Nanobody edits against a nuclear transport factor 2 family protein

The target was a nuclear transport factor 2 family protein from Actinomycetota.

Target sequence (possibly a single domain): MSTRETVDRFLDALGRLEEHEEVDPLVELFADDVRVDTATATDALRGSDGARKLWQEDRELFRSVSSEFRNQVVEGDVAILEWQRTAEGQDGGDLSHPGVTVLEVDGDRIARFAVYFDAARLHVRKPG

Starting nanobody, numbered sequentially along the chain: EVQLVESGGGLVQAGGSLRLSCVASGIDVKYSLMAWYRQPPGNERDWVATIIGALTFYADSVKGRFTVSRDNAKNTLYLQMNSLEPEDTATYYCWDLRSDIWGQGTLVTVSS

This is the structural model for those sequences.
């Protein structure tokens, strides 16, 4: 399976999480020893349990969420995905922010997931 | 209504540690995007750390020394501060992003 095919499966599974709250298809794409990084922390989470915690807890923050991908670059076993995320909190308020995800792929599994966005500059637009 | 109450500040020697707490009411910290900020004497309020779901983010000045965490059962956000330096002297505030509510702050003084 090519890296591009694995990325396409990731994007499809992410859409299912966002639209239908289906976490298992996304977690299954992550290697048993996956490393999850942020701009400010390496090994923030590890393994299948870490991947499940990442995606389940992120989805639970929002009543609705949608990621729009702009640029996608795949070279060798690495993908760089530029996105804009728009979300609605459980008690109102809209969040919209850009970011970048790096995937390192090993076979048909994601071996490293890194997410980059400016956490210090997030804000929520309140309804009304 | 949302209320955030910080505690755990105090006087500590350089190299020491403190743990700050932020007890929340009116929100559920499990479903909240929350952050720590600090205001050094005579300076602007600076971002320290943010927690979003399972992920944590840190300012460069505290990375590796500070850890943000939460206890959902106690509805409390924590800031563990290790290897404290005099430059960490500030009033520390917790903040809930969605409500835009701040706590009253807790003073941390790090002496040489």
């Amino acid at each position: 399976m090519s890296t591009r095919e694995t990325v396409d499966r990731f994007l499809d599974a992410l859409g299912r999480l966002e639209e239908h709250e289906e976490v298992d298809p996304l977690v299954e794409l992550f290697a048993d020893d996956v490393r999850v990084d942020t701009a400010t922390a390496t090994d923030a989470l590890r393994g299948s349990d870490g991947a499940r915690k990442l995606w389940q807890e992120d989805r639970e923050l929002f009543r609705s969420v949608s990621s729009e991908f702009r640029n996608q670059v795949v070279e060798g076993d690495v993908a760089i995905l530029e996105w804009q995320r728009t979300a609605e909190g459980q008690d109102g308020g809209d969040l919209s922010h850009p970011g970048v995800t790096v995937l390192e792929v090993d076979g048909d599994r994601i071996a490293r997931f890194a997410v980059y966005f400016d956490a210090a500059r997030l804000h929520v637009r309140k309804p009304g | 209504e949302v209320q955030l109450v910080e505690s755990g500040g105090g006087l500590v020697q350089a190299g020491g540690s403190l743990r700050l707490s932020c007890v929340a009411s009116g929100i559920d910290v499990k479903y909240s995007l929350m952050a720590w900020y600090r205001q050094p004497p005579g300076n602007e309020r600076d971002w320290v750390a943010t927690i979003i779901g399972a992920l944590t983010f840190y300012a460069d000045s505290v990375k590796g020394r500070f850890t943000v965490s939460r206890d959902n059962a106690k509805n409390t956000l924590y800031l563990q501060m290790n290897s404290l330096e005099p430059e960490d002297t500030a009033t520390y505030y917790c903040w809930d992003l969605r409500s835009d509510i701040w706590g009253q702050g807790t003073l941390v003084t790090v002496s040489s």

All structures and binding outcomes here were computed, and none was measured experimentally.

The first mutant changed the binder's threonine 50 to aspartate. The predicted consequence was much weaker binding. Thr50, in CDR2, had rested against the target's Ala119, and with aspartate no reliable complex emerged. Burying a charge against a nonpolar methyl group was probably costly. The starting design remained the reference.

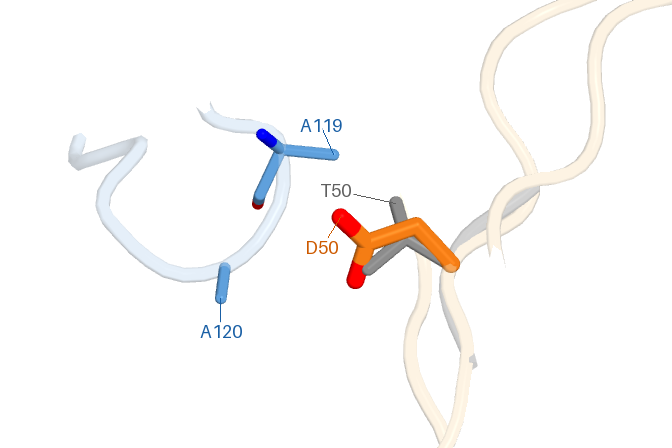
Threonine 50 to aspartate, overlaid on the earlier design's pose, with the old side chain gray, the new one orange and the target's Ala119 and Ala120 blue. Only one of the repeated predictions is pictured each time, with dashes for its possible hydrogen bonds; a bond that most other predictions lack is treated as absent in the text.

For leucine 55 to tyrosine, also in CDR2, the predicted outcome was a large loss of affinity. Leu55 had nestled against the target's Thr38 and Leu54, whereas the mutant could not be placed with confidence. A long ring with a polar tip may not have fitted that space. The edit was dropped.

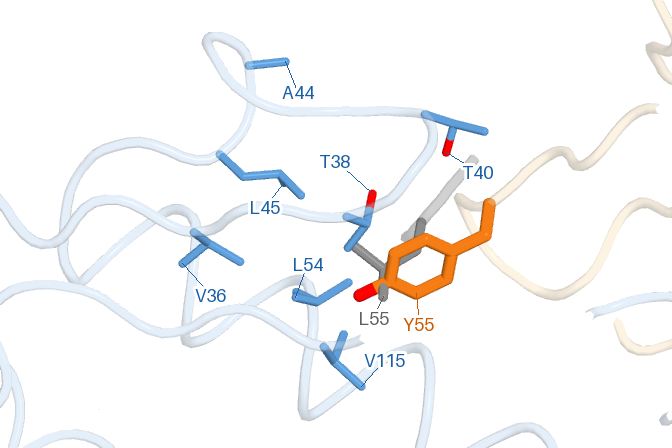
Leucine 55 to tyrosine, with target residues including Val36, Thr38 and Leu54.

With threonine 50 to isoleucine and arginine 98 to glutamate together, the binder was predicted to hold the target more firmly. Ile50 touched the target's Ala120 as well as Ala119. In CDR3, Arg98 had formed a salt bridge with the target's Asp91, hydrogen bonded to the Leu61 backbone and touched Gly89. Glu98 instead lay against Gly89 and Asp91 and hydrogen bonded to the target's backbone at Gln90, Asp91, Gly92 and Gly93, despite the nearby negative charge of Asp91. This mutant alone could not apportion the credit. It became the reference with both edits.

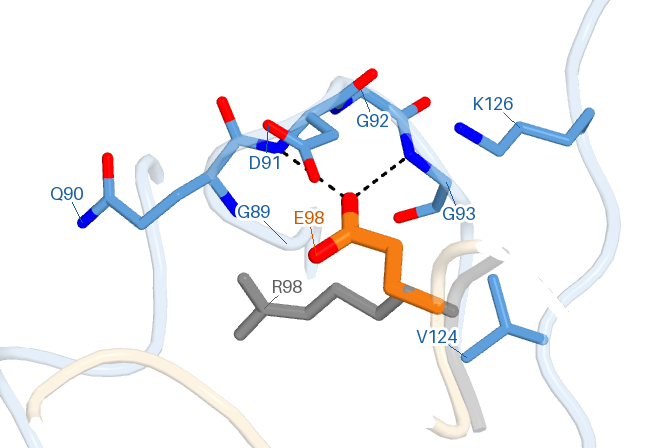
Arginine 98 to glutamate beside the target loop from Gly89 to Gly93.

Modelled engagement of the target waned sharply when glutamate 98 was changed back to arginine. Arg98 touched the target's Phe62 and Gly89, but it lacked the backbone hydrogen bonds and did not recover its salt bridge. The binder's Ala54 also lost contact with the target's Leu45. Since Ile50 was unchanged, this isolated the value of Glu98, which was kept. Its carboxylate probably suited the loop's backbone NH groups, whose hydrogen bonds an arginine side chain cannot accept.

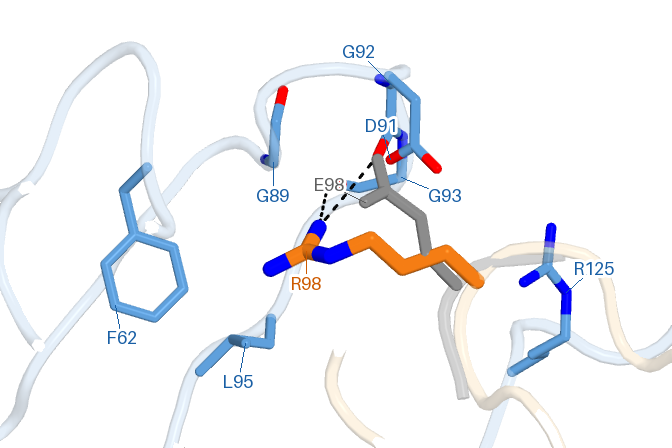
Glutamate 98 to arginine, with target residues including Phe62, Gly89 and Asp91.

For alanine 54 to tyrosine, the predicted binding outlook was strongly negative. Ala54, in CDR2, had sat against the target's Leu45, Lys53 and Glu57, with its backbone hydrogen bonded to Glu57. The mutant gave no dependable structure and was discarded. The loop seemed to approach the target's helix too closely to make room for a ring.

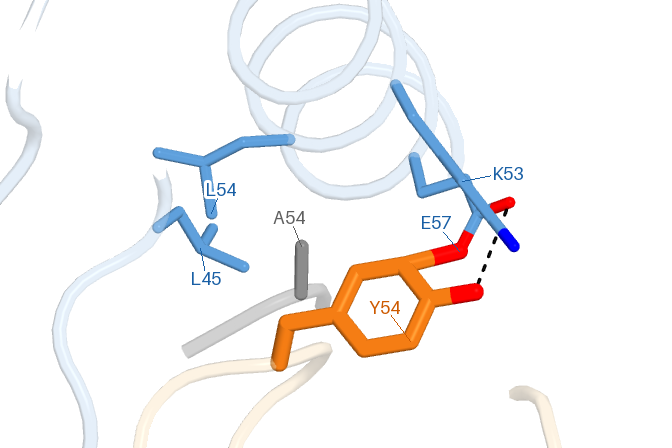
Alanine 54 to tyrosine near the target's Leu45, Lys53, Leu54 and Glu57.

The computed consequence of leucine 55 to isoleucine was greatly weakened binding. The leucine's fit against the target's Thr38 and Leu54 gave way to an uncertain pose. The two side chains are equal in size and similarly hydrophobic, so shape probably mattered: isoleucine branches closer to the backbone. Leu55 stayed.

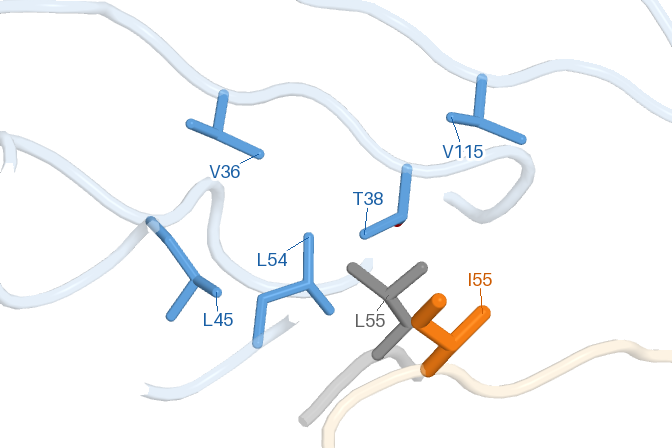
Leucine 55 to isoleucine among the target's Val36, Thr38, Leu45, Leu54 and Val115.

For phenylalanine 57 to leucine, the prediction was a steep loss of affinity. The CDR2 ring had spanned the target's Thr38, Phe117 and Ala119, and no credible complex was found without it. Leucine was still hydrophobic, but presumably could not supply the same broad, flat surface. The reference was unchanged.

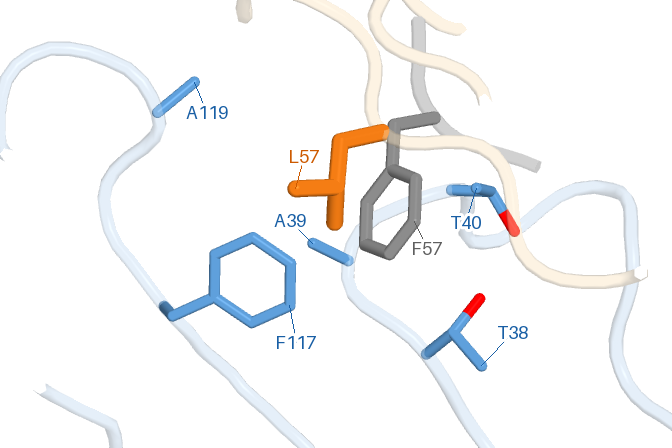
Phenylalanine 57 to leucine near the target's Thr38, Phe117 and Ala119.

With alanine 54 to aspartate, the binder was expected to hold the target far less firmly. No trustworthy pose replaced the alanine's close fit. Although the target's Lys53 offered a positive charge, aspartate would also have approached Glu57 and the nonpolar Leu45. As with tyrosine, crowding may have contributed. Ala54 was retained.

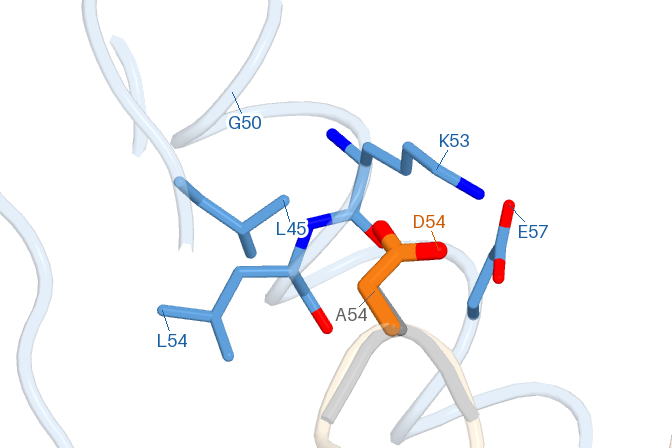
Alanine 54 to aspartate, overlaid on the earlier design's pose near the target's Leu45, Lys53 and Glu57.

Predicted engagement waned with tyrosine 58 to histidine, in CDR2. The backbone of Tyr58 had hydrogen bonded to the target's Thr40, whereas His58 leaned on Thr42. The binder's Thr56 gained hydrogen bonds to that same Thr42, and its Phe57 reached the target's Thr40. Meanwhile, the binder's Ala54 left the target's Leu45, and Glu98 lost its bond to the target's Gly93 backbone. The new contacts apparently did not repay those losses, and the edit was dropped.

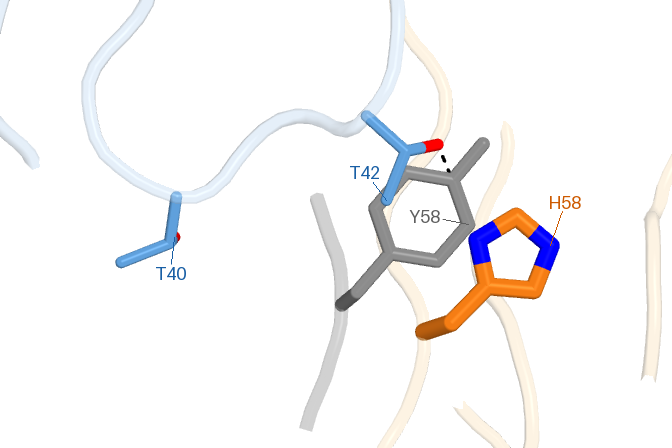
Tyrosine 58 to histidine beside the target's Thr40 and Thr42.

For tyrosine 31 to aspartate combined with glutamate 98 to arginine, the computed binding outlook was very poor. Tyr31, in CDR1, had lain against the target's Glu60, and Glu98 had gripped the target loop around Asp91. The mutant had no convincing pose and was set aside. Asp31 might have repelled the target's Glu60, but Arg98 had already been damaging alone, so the effect of Asp31 remained unknown.

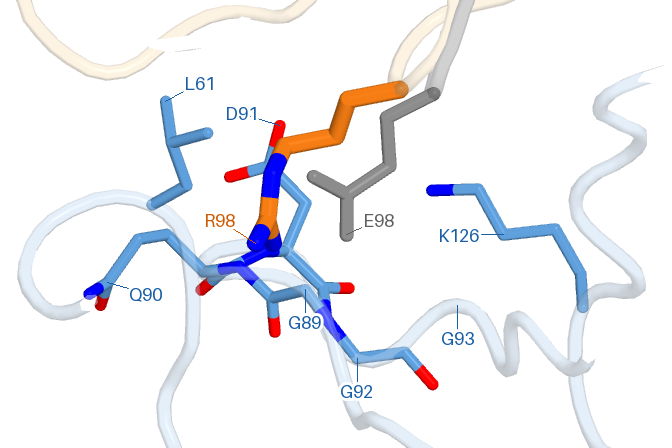
Glutamate 98 to arginine, overlaid on the earlier design's pose beside the target loop from Gly89 to Gly93.

The predicted consequence of isoleucine 50 to valine plus leucine 97 to isoleucine was roughly preserved binding. Val50 kept the target's Ala119 but no longer reached Ala120. In CDR3, Ile97 kept the target's Val124 but lost Leu122. Elsewhere, the binder's Tyr31 picked up the target's Gln90, and Glu98 picked up the target's Val124. Gains and losses may have balanced, and neither edit was carried forward.

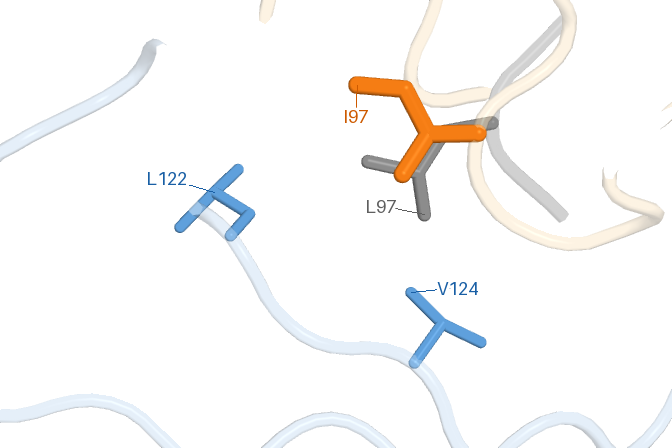
Leucine 97 to isoleucine near the target's Leu122 and Val124.

For leucine 55 to glycine, the predicted outcome was a severe loss of affinity. The side chain that had met the target's Thr38 and Leu54 was gone, and the binder's placement became unreliable. Glycine probably left a hydrophobic gap and loosened the loop. The reference kept its leucine.

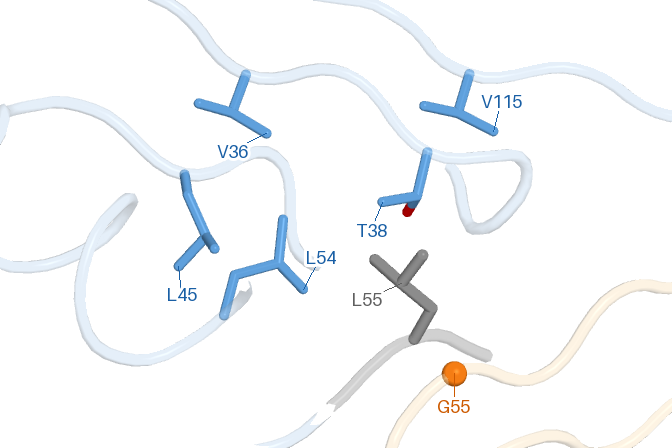
Leucine 55 to glycine, with target residues including Thr38 and Leu54.

With isoleucine 50 changed back to threonine, the binder was predicted to hold the target more firmly. Ile50 had pressed on the target's Ala119 and Ala120, while Thr50 only grazed Ala119. The binder's framework residue Trp47 gained contact with that alanine, and contact with the target's Val124 passed from the binder's Leu97 to Glu98. These shifts did not clearly explain the gain. This mutant became the reference. It differed from the start only by Glu98, confirming that edit as the useful half of the earlier pair.

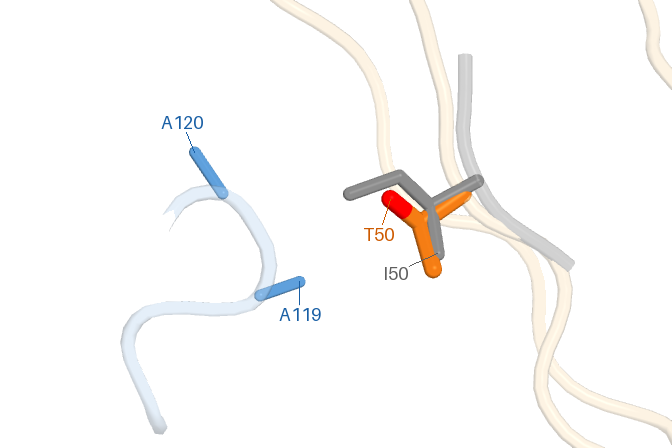
Isoleucine 50 to threonine beside the target's Ala119 and Ala120.

Modelled engagement intensified with serine 32 to arginine, in CDR1. Ser32 had only brushed the target's Leu61, but Arg32 reached Asp91 and formed a salt bridge. The binder's Leu97 gained the target's His123 and Val124, and Glu98 gained a hydrogen bond to the target's Gln90 backbone. The binder's Ala54 and Glu98 lost packing against the target's Glu57 and Gly93, respectively. The added positive charge may also have eased repulsion between the binder's Glu98 and the target's Asp91. This mutant became the reference.

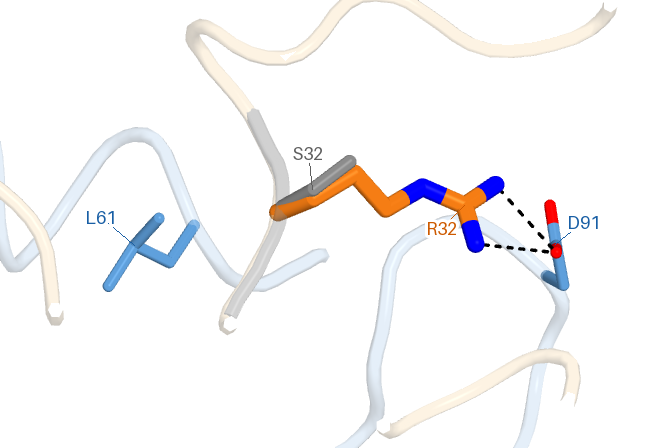
Serine 32 to arginine with the target's Leu61 and Asp91.

For alanine 54 to tyrosine paired with phenylalanine 57 to tyrosine, the predicted binding outlook was strongly negative. Ala54 had fitted against the target's Leu45 and Lys53, and Phe57 against Thr38, Phe117 and Ala119. The mutant yielded no reliable complex and was dropped. Tyr54 had been very harmful alone, so the extra hydroxyl at position 57 could not be judged.

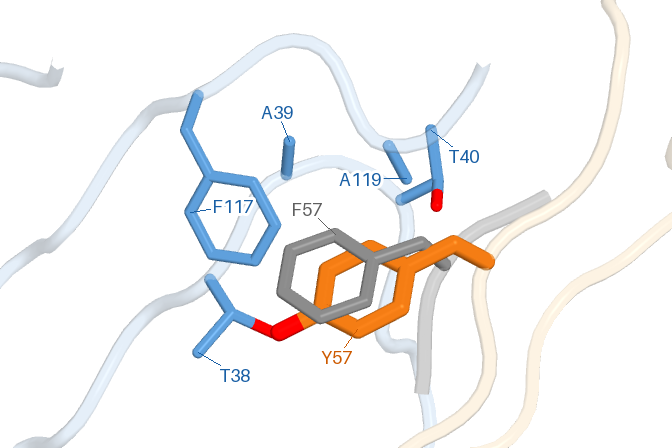
Phenylalanine 57 to tyrosine near the target's Thr38, Phe117 and Ala119.

The computed consequence of leucine 33 to lysine was much weaker binding. Leu33, in CDR1, had rested on the target's Leu61 and Phe62, while the mutant's pose was uncertain. That hydrophobic patch probably could not compensate for stripping water from a charged amine. Leu33 stayed.

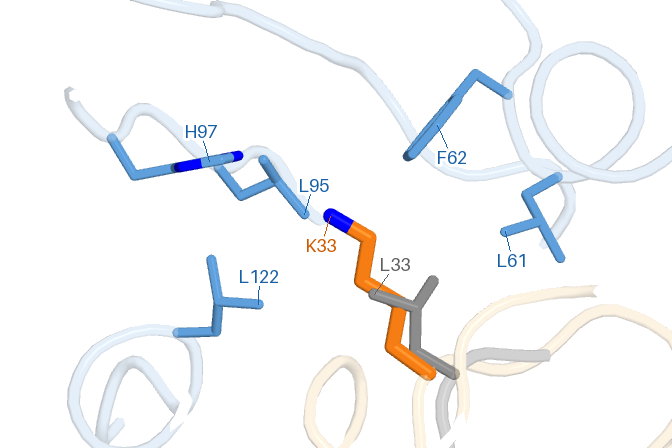
Leucine 33 to lysine, with target residues including Leu61, Phe62 and Leu95.

For leucine 55 to glutamate, the predicted outcome was a large loss of affinity. No dependable structure remained to show contact with the target's Thr38 and Leu54. A carboxylate would have been poorly matched to this largely nonpolar site and, like the other replacements, lacked leucine's shape. The edit was discarded.

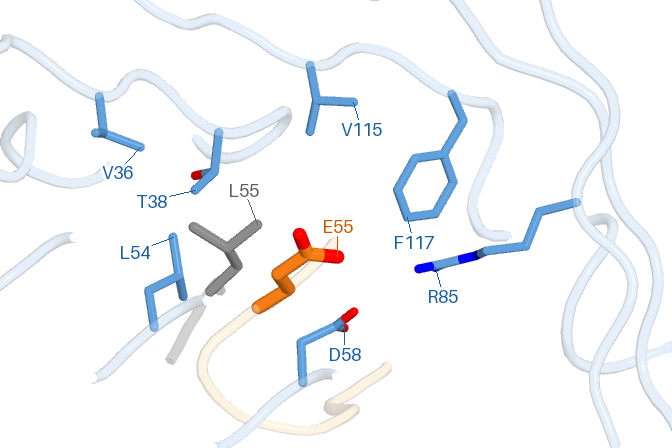
Leucine 55 to glutamate, with target residues including Thr38, Leu54, Asp58 and Arg85.

With phenylalanine 57 to histidine and leucine 97 to methionine, the binder was expected to hold the target far less firmly. His57 kept the target's Phe117 and Ala119 but lost Thr38. Met97 touched the target's Leu95 in place of Leu122, His123 and Val124, while the binder's Tyr37 and Trp95 met the target's His123. Either the smaller, more polar ring or the displaced CDR3 contact could have been responsible. Neither edit was kept.

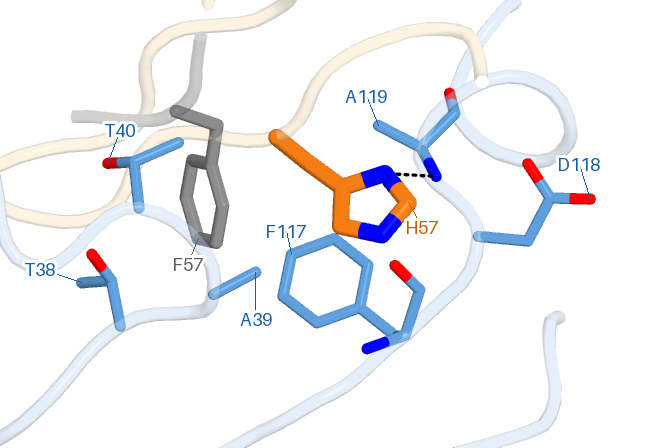
Phenylalanine 57 to histidine near the target's Thr38, Phe117 and Ala119.

Predicted engagement waned with arginine 32 to asparagine. Asn32 still hydrogen bonded to the target's Asp91, but the salt bridge was gone, and renewed packing of the binder's Ala54 against the target's Glu57 did not make up for it. This suggested that the charge at position 32 mattered. The reference kept Arg32.

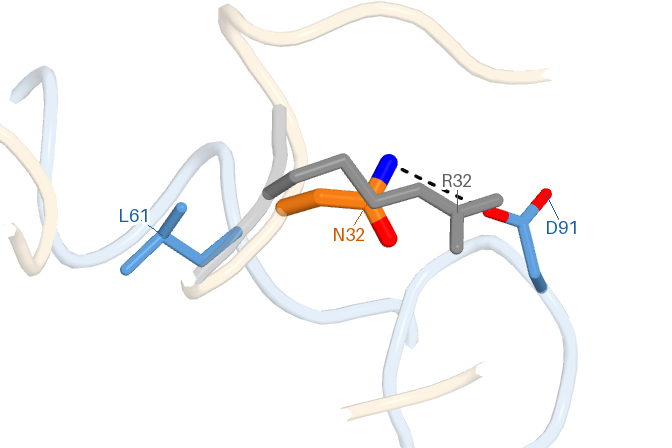
Arginine 32 to asparagine with the target's Leu61 and Asp91.

The best design overall carried serine 32 to arginine and arginine 98 to glutamate. It was predicted to bind far better than the start, with a confidently modelled interface.

Final sequence: EVQLVESGGGLVQAGGSLRLSCVASGIDVKYRLMAWYRQPPGNERDWVATIIGALTFYADSVKGRFTVSRDNAKNTLYLQMNSLEPEDTATYYCWDLESDIWGQGTLVTVSS

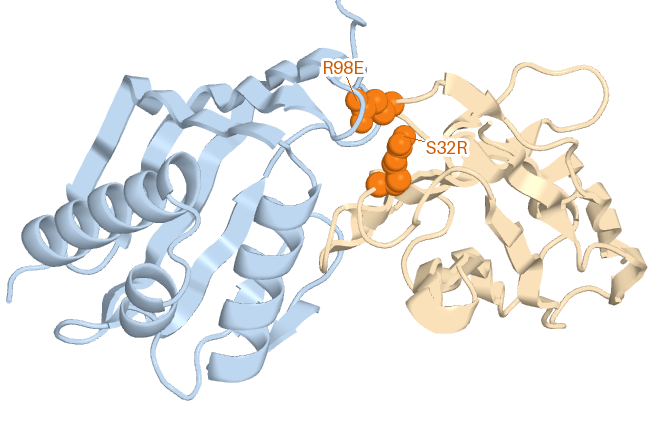
The final complex, with the target pale blue, the binder pale orange and the side chains that differ from the start as orange spheres.

The predictions favored a binder that met the target's Gly89 to Gly93 loop with both glutamate 98, for backbone hydrogen bonds, and arginine 32, for the charge of Asp91. In CDR2 they favored small Ala54 against the target's Leu45 and Lys53, the exact shape of Leu55 against the target's Thr38 and Leu54, and the ring of Phe57 across the target's Thr38, Phe117 and Ala119. Tyrosine was preferred to histidine at binder position 58, by the target's Thr40, and small, neutral threonine did best at position 50.

Hydrophobic side chains suited binder position 33, on the target's Leu61 and Phe62, and apparently position 97, along the target's Leu122 to Val124, although 97 was never edited alone. The predictions argued against aspartate at binder positions 50 and 54, lysine at 33, bulk at 54, leucine at 57 and every replacement tried at 55. They also disfavored arginine at 98, even though it had begun with a salt bridge to the target.